# Mutating a nanobody against a Prevotellaceae UPF0102 protein

The target is UPF0102 protein SAMN04487827_0766 from Prevotellaceae.

Target sequence: MAAHNELGRWGEEVASEFLQHQGYEILERDWKSGHHDLDIIATKGDTLVFVEVKTRRNRLYGAPEEAIDYKKRLALQSAINHYVKSHCAYANVRFDVISIVGMIGNNMPEIDHIMDVTLI

Starting nanobody, numbered sequentially along the chain: QLQLVESGGGLVQPGGSLRLSCEASGFVFGIILMGWYRQAPGKQRELVAFILSSGMTDYADSVKGRFTISRDNAKNTVYLQMNSLRPEDTAIYYCAALLVEGTGLETYWGKGTPVTVSS

Here is the predicted structure of the unmutated complex.
């Protein structure tokens, strides 16, 4: 029960550590917009990257980025626009999904970093 | 290759203590998590505790308050202090590491160290 309650927290920590080891600089975690929180905001070179972290016990049908429903996609786009308007201009802006499948338990987790996912 | 070597297992009476050690050697760059798992006869391997490179820790409910995981970064070593041991803690204890390799994560396992808690 406790491991399940912490599933999202350790997943976001793993995602953050993974990105740092891949050469990203973490700018924000859980950045608050009036409409939706952005999980991770990072940079790599001149690219501003917004990352949605999905943590699941088992692999589900379809690609992980396809599991973001339309309502959430709109909320994420709105939050990204808010951040971009209130911060320095970047040459490139990108939305990524990091999917962590499995638990730190009887199955070891896998990670997929899906870059440049179209929101709308 | 990353290698993980456990030590510190053995036979102990209920209520006793043991301290397990796991030393990582070889290619240690990219380790983001180290932890301890255990497998009792006839059971699935289960998480006991883990520690992230950030310092975040977590424990299985069955060991909370009795076991403590800690890390010595200078030695690339993780410890599991096991107090108030019970017969149900009897298992082979495995060290595991989650490592960034290329664009993914890879898991490395130690050979295991047996722990027997016998009344």
């Amino acid at each position: 029960m406790a491991a399940h309650n912490e599933l999202g927290r350790w997943g976001e920590e793993v995602a953050s550590e993974f990105l740092q080891h891949q050469g990203y600089e973490i700018l924000e975690r859980d950045w608050k917009s009036g409409h939706h929180d952005l999980d991770i905001i990072a940079t790599k070179g001149d690219t501003l990257v917004f990352v949605e972290v999905k943590t699941r016990r088992n692999r589900l049908y379809g690609a992980p980025e396809e599991a973001i429903d339309y309502k959430k996609r709109l909320a994420l786009q709105s939050a990204i626009n808010h951040y971009v308007k209130s911060h320095c201009a970047y040459a490139n802006v990108r939305f990524d999904v990091i999917s962590i499948v499995g638990m730190i338990g009887n199955n070891m987790p896998e990670i997929d970093h899906i870059m440049d996912v179209t929101l709308i | 290759q990353l290698q993980l070597v456990e030590s510190g297992g053995g036979l102990v009476q209920p209520g006793g203590s043991l301290r397990l050690s796991c030393e990582a050697s070889g290619f240690v760059f990219g380790i983001i998590l180290m932890g301890w798992y255990r497998q009792a006869p006839g059971k699935q391997r289960e998480l006991v505790a883990f520690i992230l490179s950030s310092g975040m820790t977590d424990y299985a409910d069955s060991v909370k308050g009795r076991f403590t995981i800690s890390r010595d970064n200078a030695k690339n070593t993780v410890y599991l202090q096991m107090n108030s041991l019970r017969p149900e803690d009897t298992a082979i204890y495995y060290c595991a590491a989650l490592l960034v390799e290329g664009t993914g994560l890879e898991t490395y396992w130690g050979k295991g160290t047996p722990v027997t808690v016998s009344s």

All structures and outcomes here are computed predictions, and none has been measured.

## Design 1: I32->T, D58->G

In this model, I32->T with D58->G appears to leave the binder far worse at binding. In the parent, CDR1 residue I32 rests against target E17 and H21, while CDR2 residue D58 only grazes target E6. The variant cannot be placed reliably. Smaller, polar threonine may cover the target helix poorly, but the mutations cannot be separated.

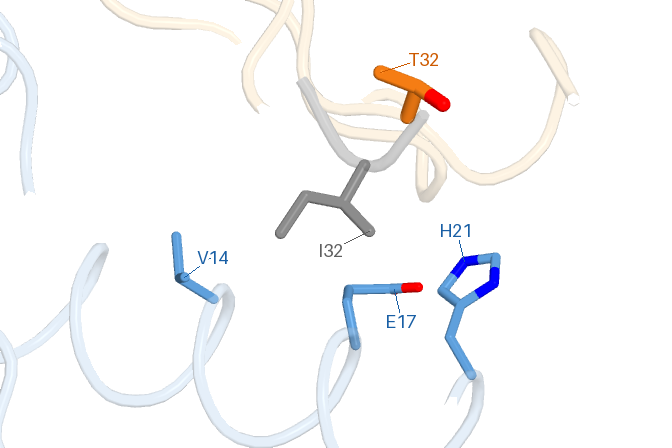
I32->T overlaid on the parent's pose, with the old side chain gray, the new one orange and target V14, E17 and H21 blue. Only one of the repeated predictions is pictured each time, with dashes for its possible hydrogen bonds; a bond that most other predictions lack is treated as absent in the text.

## Design 2: I31->D, I32->Y, L105->P

Together, I31->D, I32->Y and L105->P sharply decrease predicted affinity, and no convincing complex forms. Binder I31 makes little contact, but I32 lies on the target helix and CDR3 residue L105 covers target F18 and I111. Tyrosine may crowd the helix, while proline could cost both hydrophobic packing and backbone flexibility.

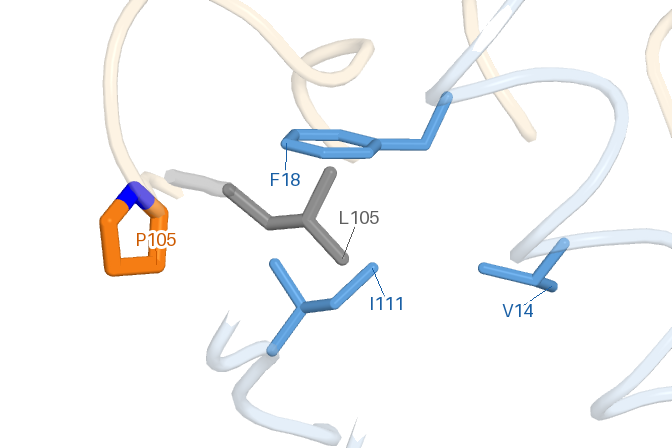
L105->P on the parent's pose, with target V14, F18 and I111.

## Design 3: M56->K, L98->G, G104->T

The combination of M56->K, L98->G and G104->T is likely an improvement, and it becomes the parent. In CDR2, M56 lies against target R9, W10 and E13, whereas K56 concentrates on E13 and forms a salt bridge. In CDR3, G98 gives up packing against target M108 and P109, and T104 only skims the surface. Framework Y37 gains a hydrogen bond to the target N107 backbone. Charge pairing is a plausible benefit, though no mutation is isolated.

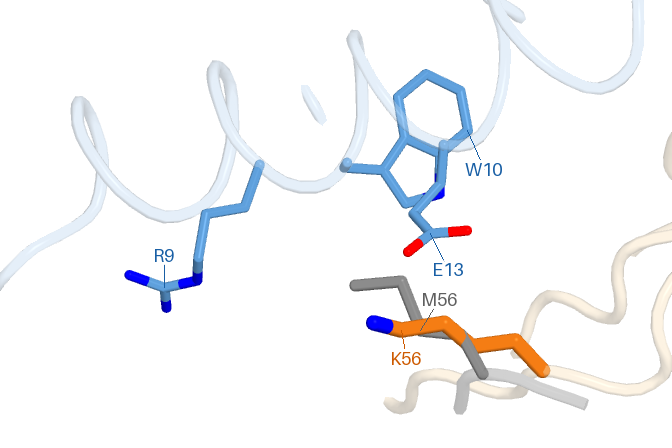
M56->K with target R9, W10 and E13.

## Design 4: G30->N, G102->N

Here G30->N and G102->N raise predicted binding, and both carry forward. CDR1 position 30 brushes target H21 either way. In CDR3, N102 restores a backbone hydrogen bond to target Q22 that glycine makes in the starting design, and framework Q44 bonds to target N106. Any benefit may lie in how the loops sit.

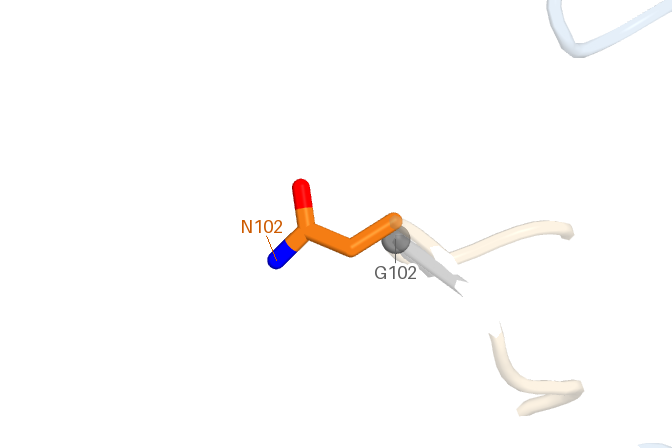
G102->N, with no target residue close enough to draw.

## Design 5: I32->L, L99->K

I32->L and L99->K render the modelled binder stickier toward the target, giving a new parent. L32 meets the same target residues as isoleucine (E17, F18 and H21), and CDR3 position 99 has no lasting contact before or after. Binder Q44 and L52 lose contacts with target N106 and E13, respectively. The contacts do not explain the gain.

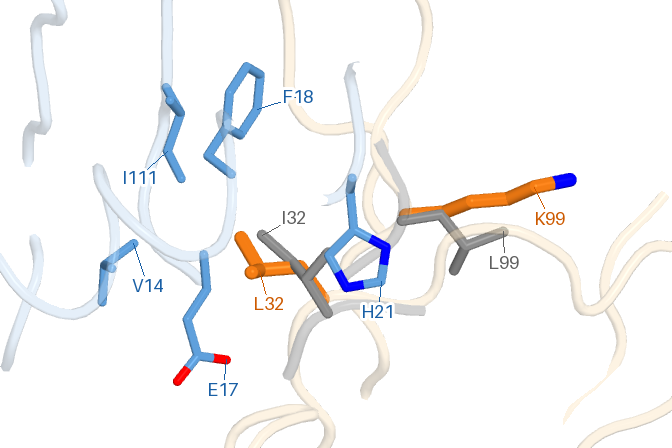
I32->L and L99->K with target V14, E17, F18, H21 and I111.

## Design 6: L33->I, D58->Y

One would expect the L33->I, D58->Y variant to bind far more weakly than the parent. CDR1 residue L33 normally nestles against target M108 and P109, while binder D58 has no stable partner. With no dependable pose, either isoleucine's branching near the backbone or tyrosine's bulk could be responsible.

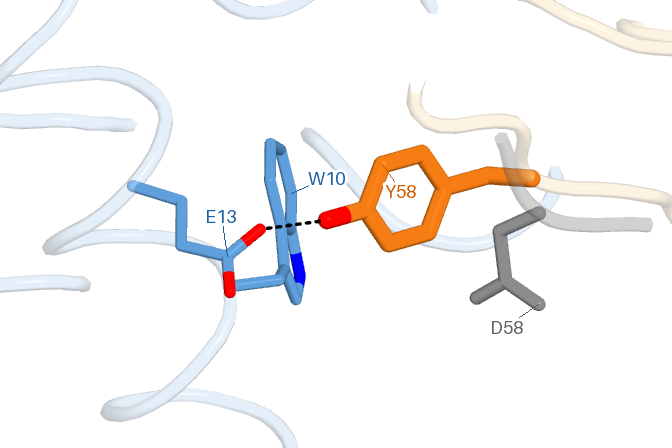
D58->Y with target W10 and E13.

## Design 7: E101->A, N102->G

In this model, E101->A and N102->G leave binding about the same, so the parent stays. CDR3 position 101 has no persistent contact, and G102 keeps the backbone hydrogen bond to target Q22, suggesting neither side chain is essential. Binder L105 loses its backbone bond to target I111 without evident net cost.

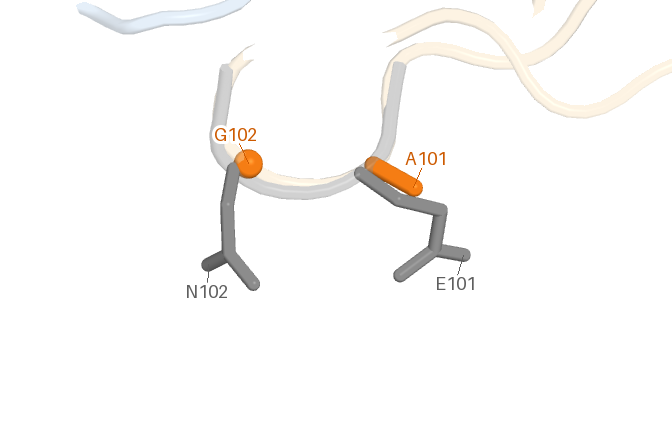
N102->G and E101->A, with no target residue close enough to draw.

## Design 8: L52->S, T57->E, T103->L

The L52->S, T57->E and T103->L mutations greatly decrease computed affinity and leave the pose uncertain. In the parent's CDR2, L52 covers target V14 and E17, while T57 has no steady contact. CDR3 residue T103 lies against target H113 and pairs with its backbone. Serine probably sacrifices hydrophobic packing, and leucine may disturb that strand pairing.

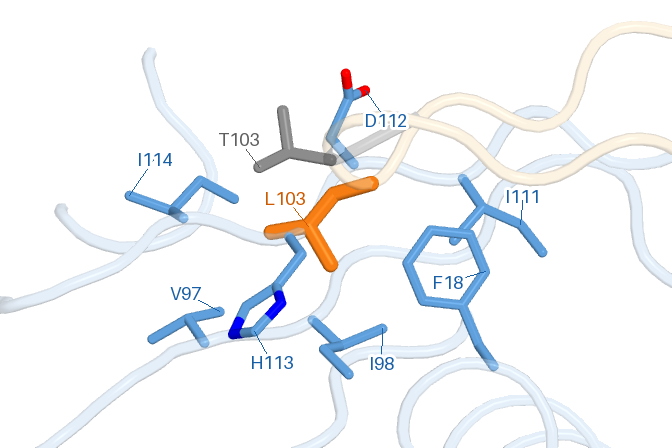
T103->L on the parent's pose, with target residues including F18, I111, D112 and H113.

## Design 9: F50->K, K56->R

F50->K with K56->R is likely a major setback, and no reliable pose emerges. The parent's F50, in CDR2, sits against target W10 and M103, a nonpolar patch that would probably disfavor a charge. Arginine could in principle keep the salt bridge to target E13, making F50->K the likelier cause.

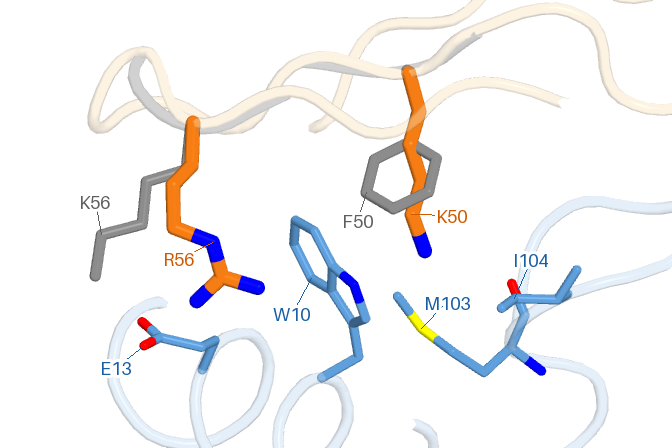
K56->R and F50->K on the parent's pose, with target W10, E13, M103 and I104.

## Design 10: L32->Y, T107->I

Here L32->Y and T107->I lower predicted binding steeply. Y32 keeps leucine's partners and adds a hydrogen bond to the target V14 backbone. However, CDR3 position 107 nearly loses target M108, and framework Y37 leaves target N106 and N107 as binder L47 picks them up. The larger ring may shift how the nanobody sits.

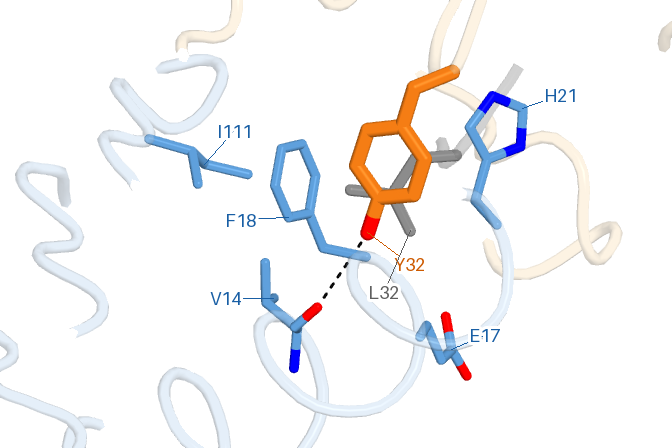
L32->Y with target V14, E17, F18, H21 and I111.

## Design 11: L32->Y, N102->Y

L32->Y and N102->Y render the modelled binder much less sticky. Y102 retains the backbone bond to target Q22, and Y32 again reaches the target V14 backbone. Nearby, binder L52 loses target V14, and binder S53 loses its hydrogen bond to target E17. Crowding by Y32 may cost more than its new bond earns.

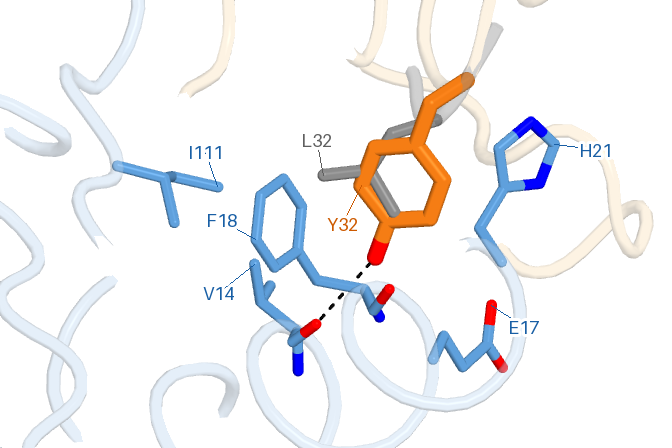
L32->Y beside target V14, E17, F18, H21 and I111.

## Design 12: I31->T, V100->I

One would expect the I31->T, V100->I variant to bind more weakly than the parent. Binder position 31 still only grazes target H21. In CDR3, I100 adds target Q22 to valine's contacts with F18 and H21, but binder L32 loses H21. The extra methyl group may displace this neighbor.

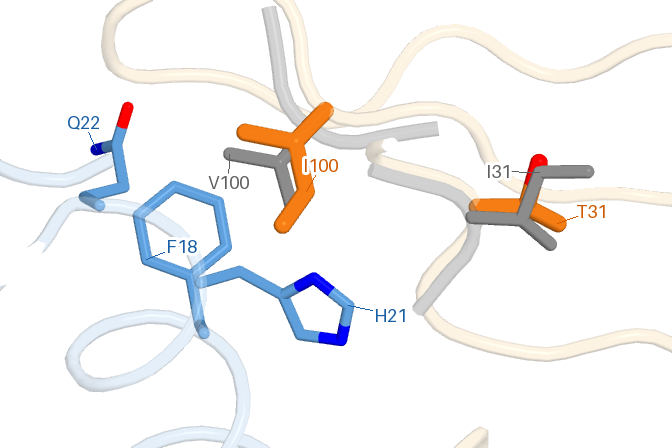
V100->I and I31->T with target F18, H21 and Q22.

## Design 13: F50->T, D58->N

In this model, F50->T with D58->N appears to bind about as well as the parent, which is kept. T50 largely gives up phenylalanine's packing against target W10 and M103, while N58 gains contact with W10, perhaps compensating. An aromatic ring at binder position 50 thus seems dispensable in this pairing.

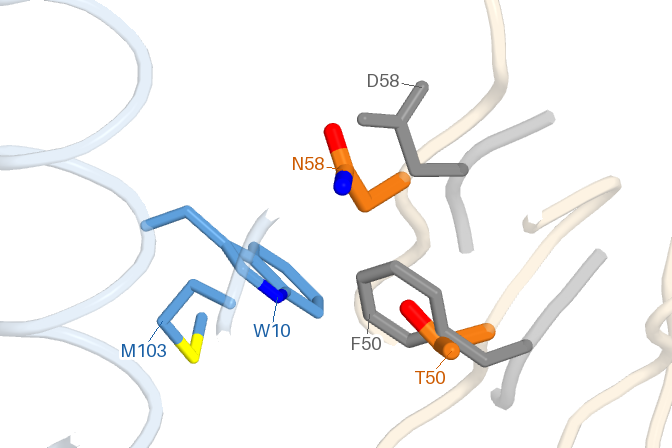
D58->N and F50->T with target W10 and M103.

## Design 14: D58->E, L105->M

D58->E and L105->M scarcely alter predicted affinity and are not adopted. E58 reaches target W10. M105 loses target F18 but keeps P109, I111 and the backbone bond to I111, so another flexible hydrophobic residue seems acceptable here.

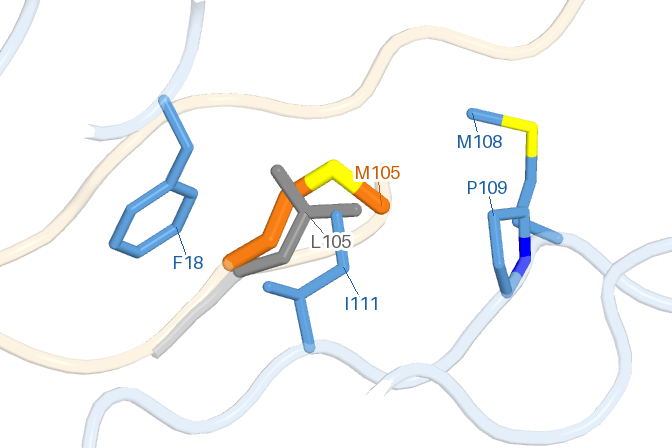
L105->M with target F18, M108, P109 and I111.

## Design 15: L32->Y, N102->D, L105->V

Combining L32->Y, N102->D and L105->V is likely a severe setback, with no trustworthy pose. Tyrosine against the target helix is again suspect. Shorter valine may also fail to span target F18, P109 and I111, and aspartate adds a charge near target Q22.

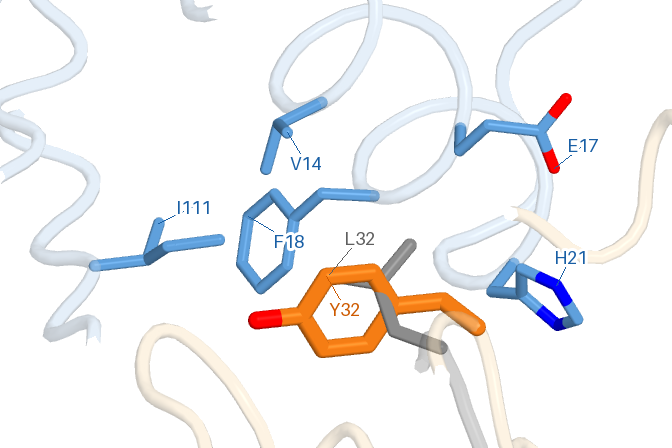
L32->Y near target V14, E17, F18, H21 and I111.

## Design 16: N30->G, K56->M, T104->G

Here the reversions N30->G, K56->M and T104->G lower computed binding greatly. M56 touches target W10 and E13 but cannot form the salt bridge. Binder positions 30 and 104 remain marginal, although L105 loses its backbone bond to target I111. Design 7 tolerates losing that bond, which points toward the charge pair without proving it.

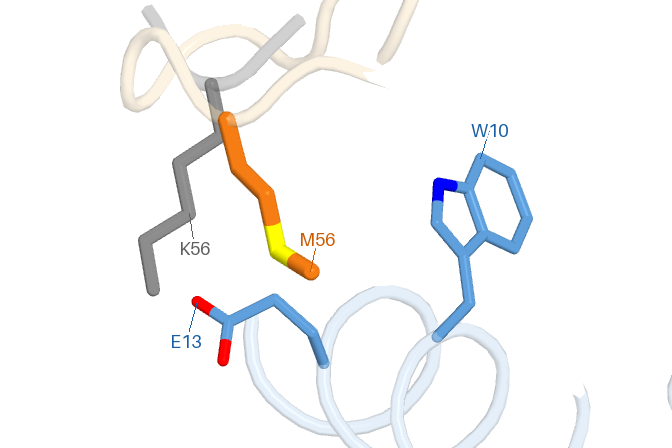
K56->M with target W10 and E13.

## Design 17: D58->A, N102->G

D58->A and N102->G leave the modelled binder about as sticky as before, and the parent stands. A58 contacts target W10, and G102 preserves the backbone bond to target Q22. Simply reaching W10 seems insufficient for a gain.

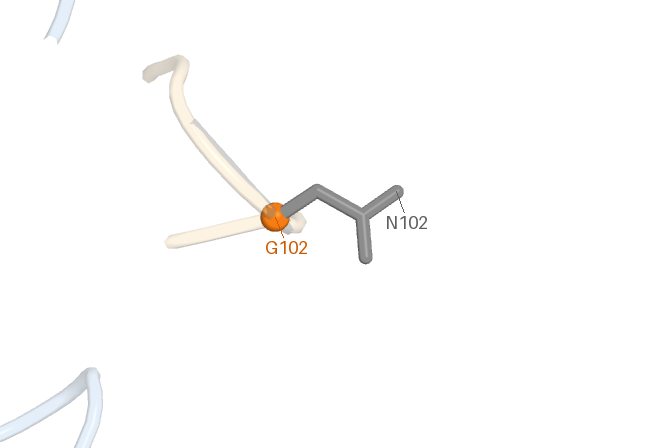
N102->G, with no target residue close enough to draw.

## Design 18: F29->D, D58->Y

One would expect the F29->D, D58->Y variant to bind more tightly than the parent, and both mutations are kept. CDR1 position 29 has no steady contact either way. Y58 spans target W10 and I104, and binder K56 now also meets W10. The ring may help by bridging helix and loop, since N58, E58 and A58 reach only W10, though D29 could contribute. In hindsight, L33->I is the likelier problem in design 6.

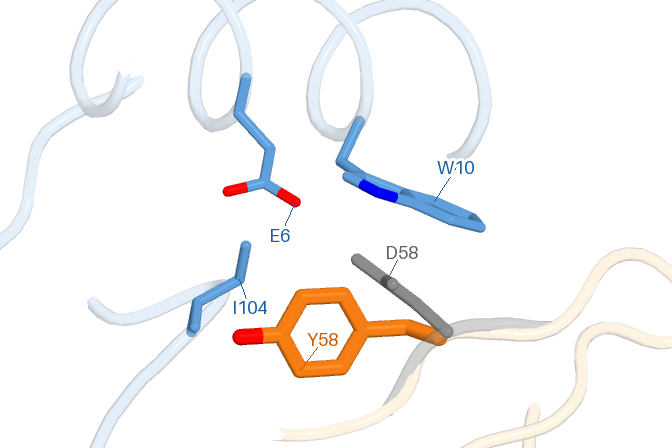
D58->Y with target E6, W10 and I104.

## The resulting nanobody

Design 18 is the best overall and is predicted to bind far better than the start. It carries F29->D, G30->N, I32->L, M56->K, D58->Y, L98->G, L99->K, G102->N and G104->T.

Final sequence: QLQLVESGGGLVQPGGSLRLSCEASGFVDNILLMGWYRQAPGKQRELVAFILSSGKTYYADSVKGRFTISRDNAKNTVYLQMNSLRPEDTAIYYCAAGKVENTTLETYWGKGTPVTVSS

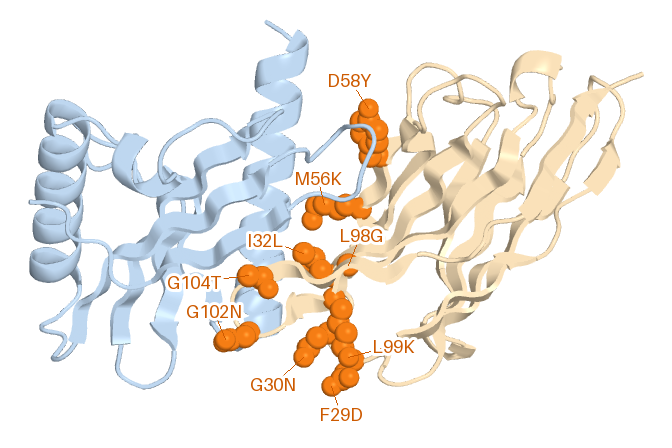
The final complex, with the target pale blue, the binder pale orange and side chains that differ from the start as orange spheres.

## What this target wants

Along the target helix, the predictions favor moderately sized aliphatic side chains: binder L32 and V100 against target F18 and H21, and binder L52 against target W10, V14 and E17. Binder S53 and S54 add hydrogen bonds to E17. The favored designs also place lysine at binder position 56, opposite target E13, and the best has tyrosine at 58, joining F50 around target W10.

On the target's loop and strand, the predictions favor keeping binder L33 against target M108 and P109, with framework Y37 engaging target N106 to N107 and M108. Binder T103 and L105 pair backbones with target H113 and I111, and methionine also appears acceptable at 105. Binder position 102 bonds through its backbone and accepts asparagine or glycine.

The clearest thing to avoid is tyrosine at binder position 32, which accompanies a large predicted loss whenever it appears. More tentatively, because mutations always come in groups, the predictions disfavor threonine at 32, isoleucine at 33 or 100, lysine at 50, serine at 52, loss of the charge at 56, and proline or valine at 105.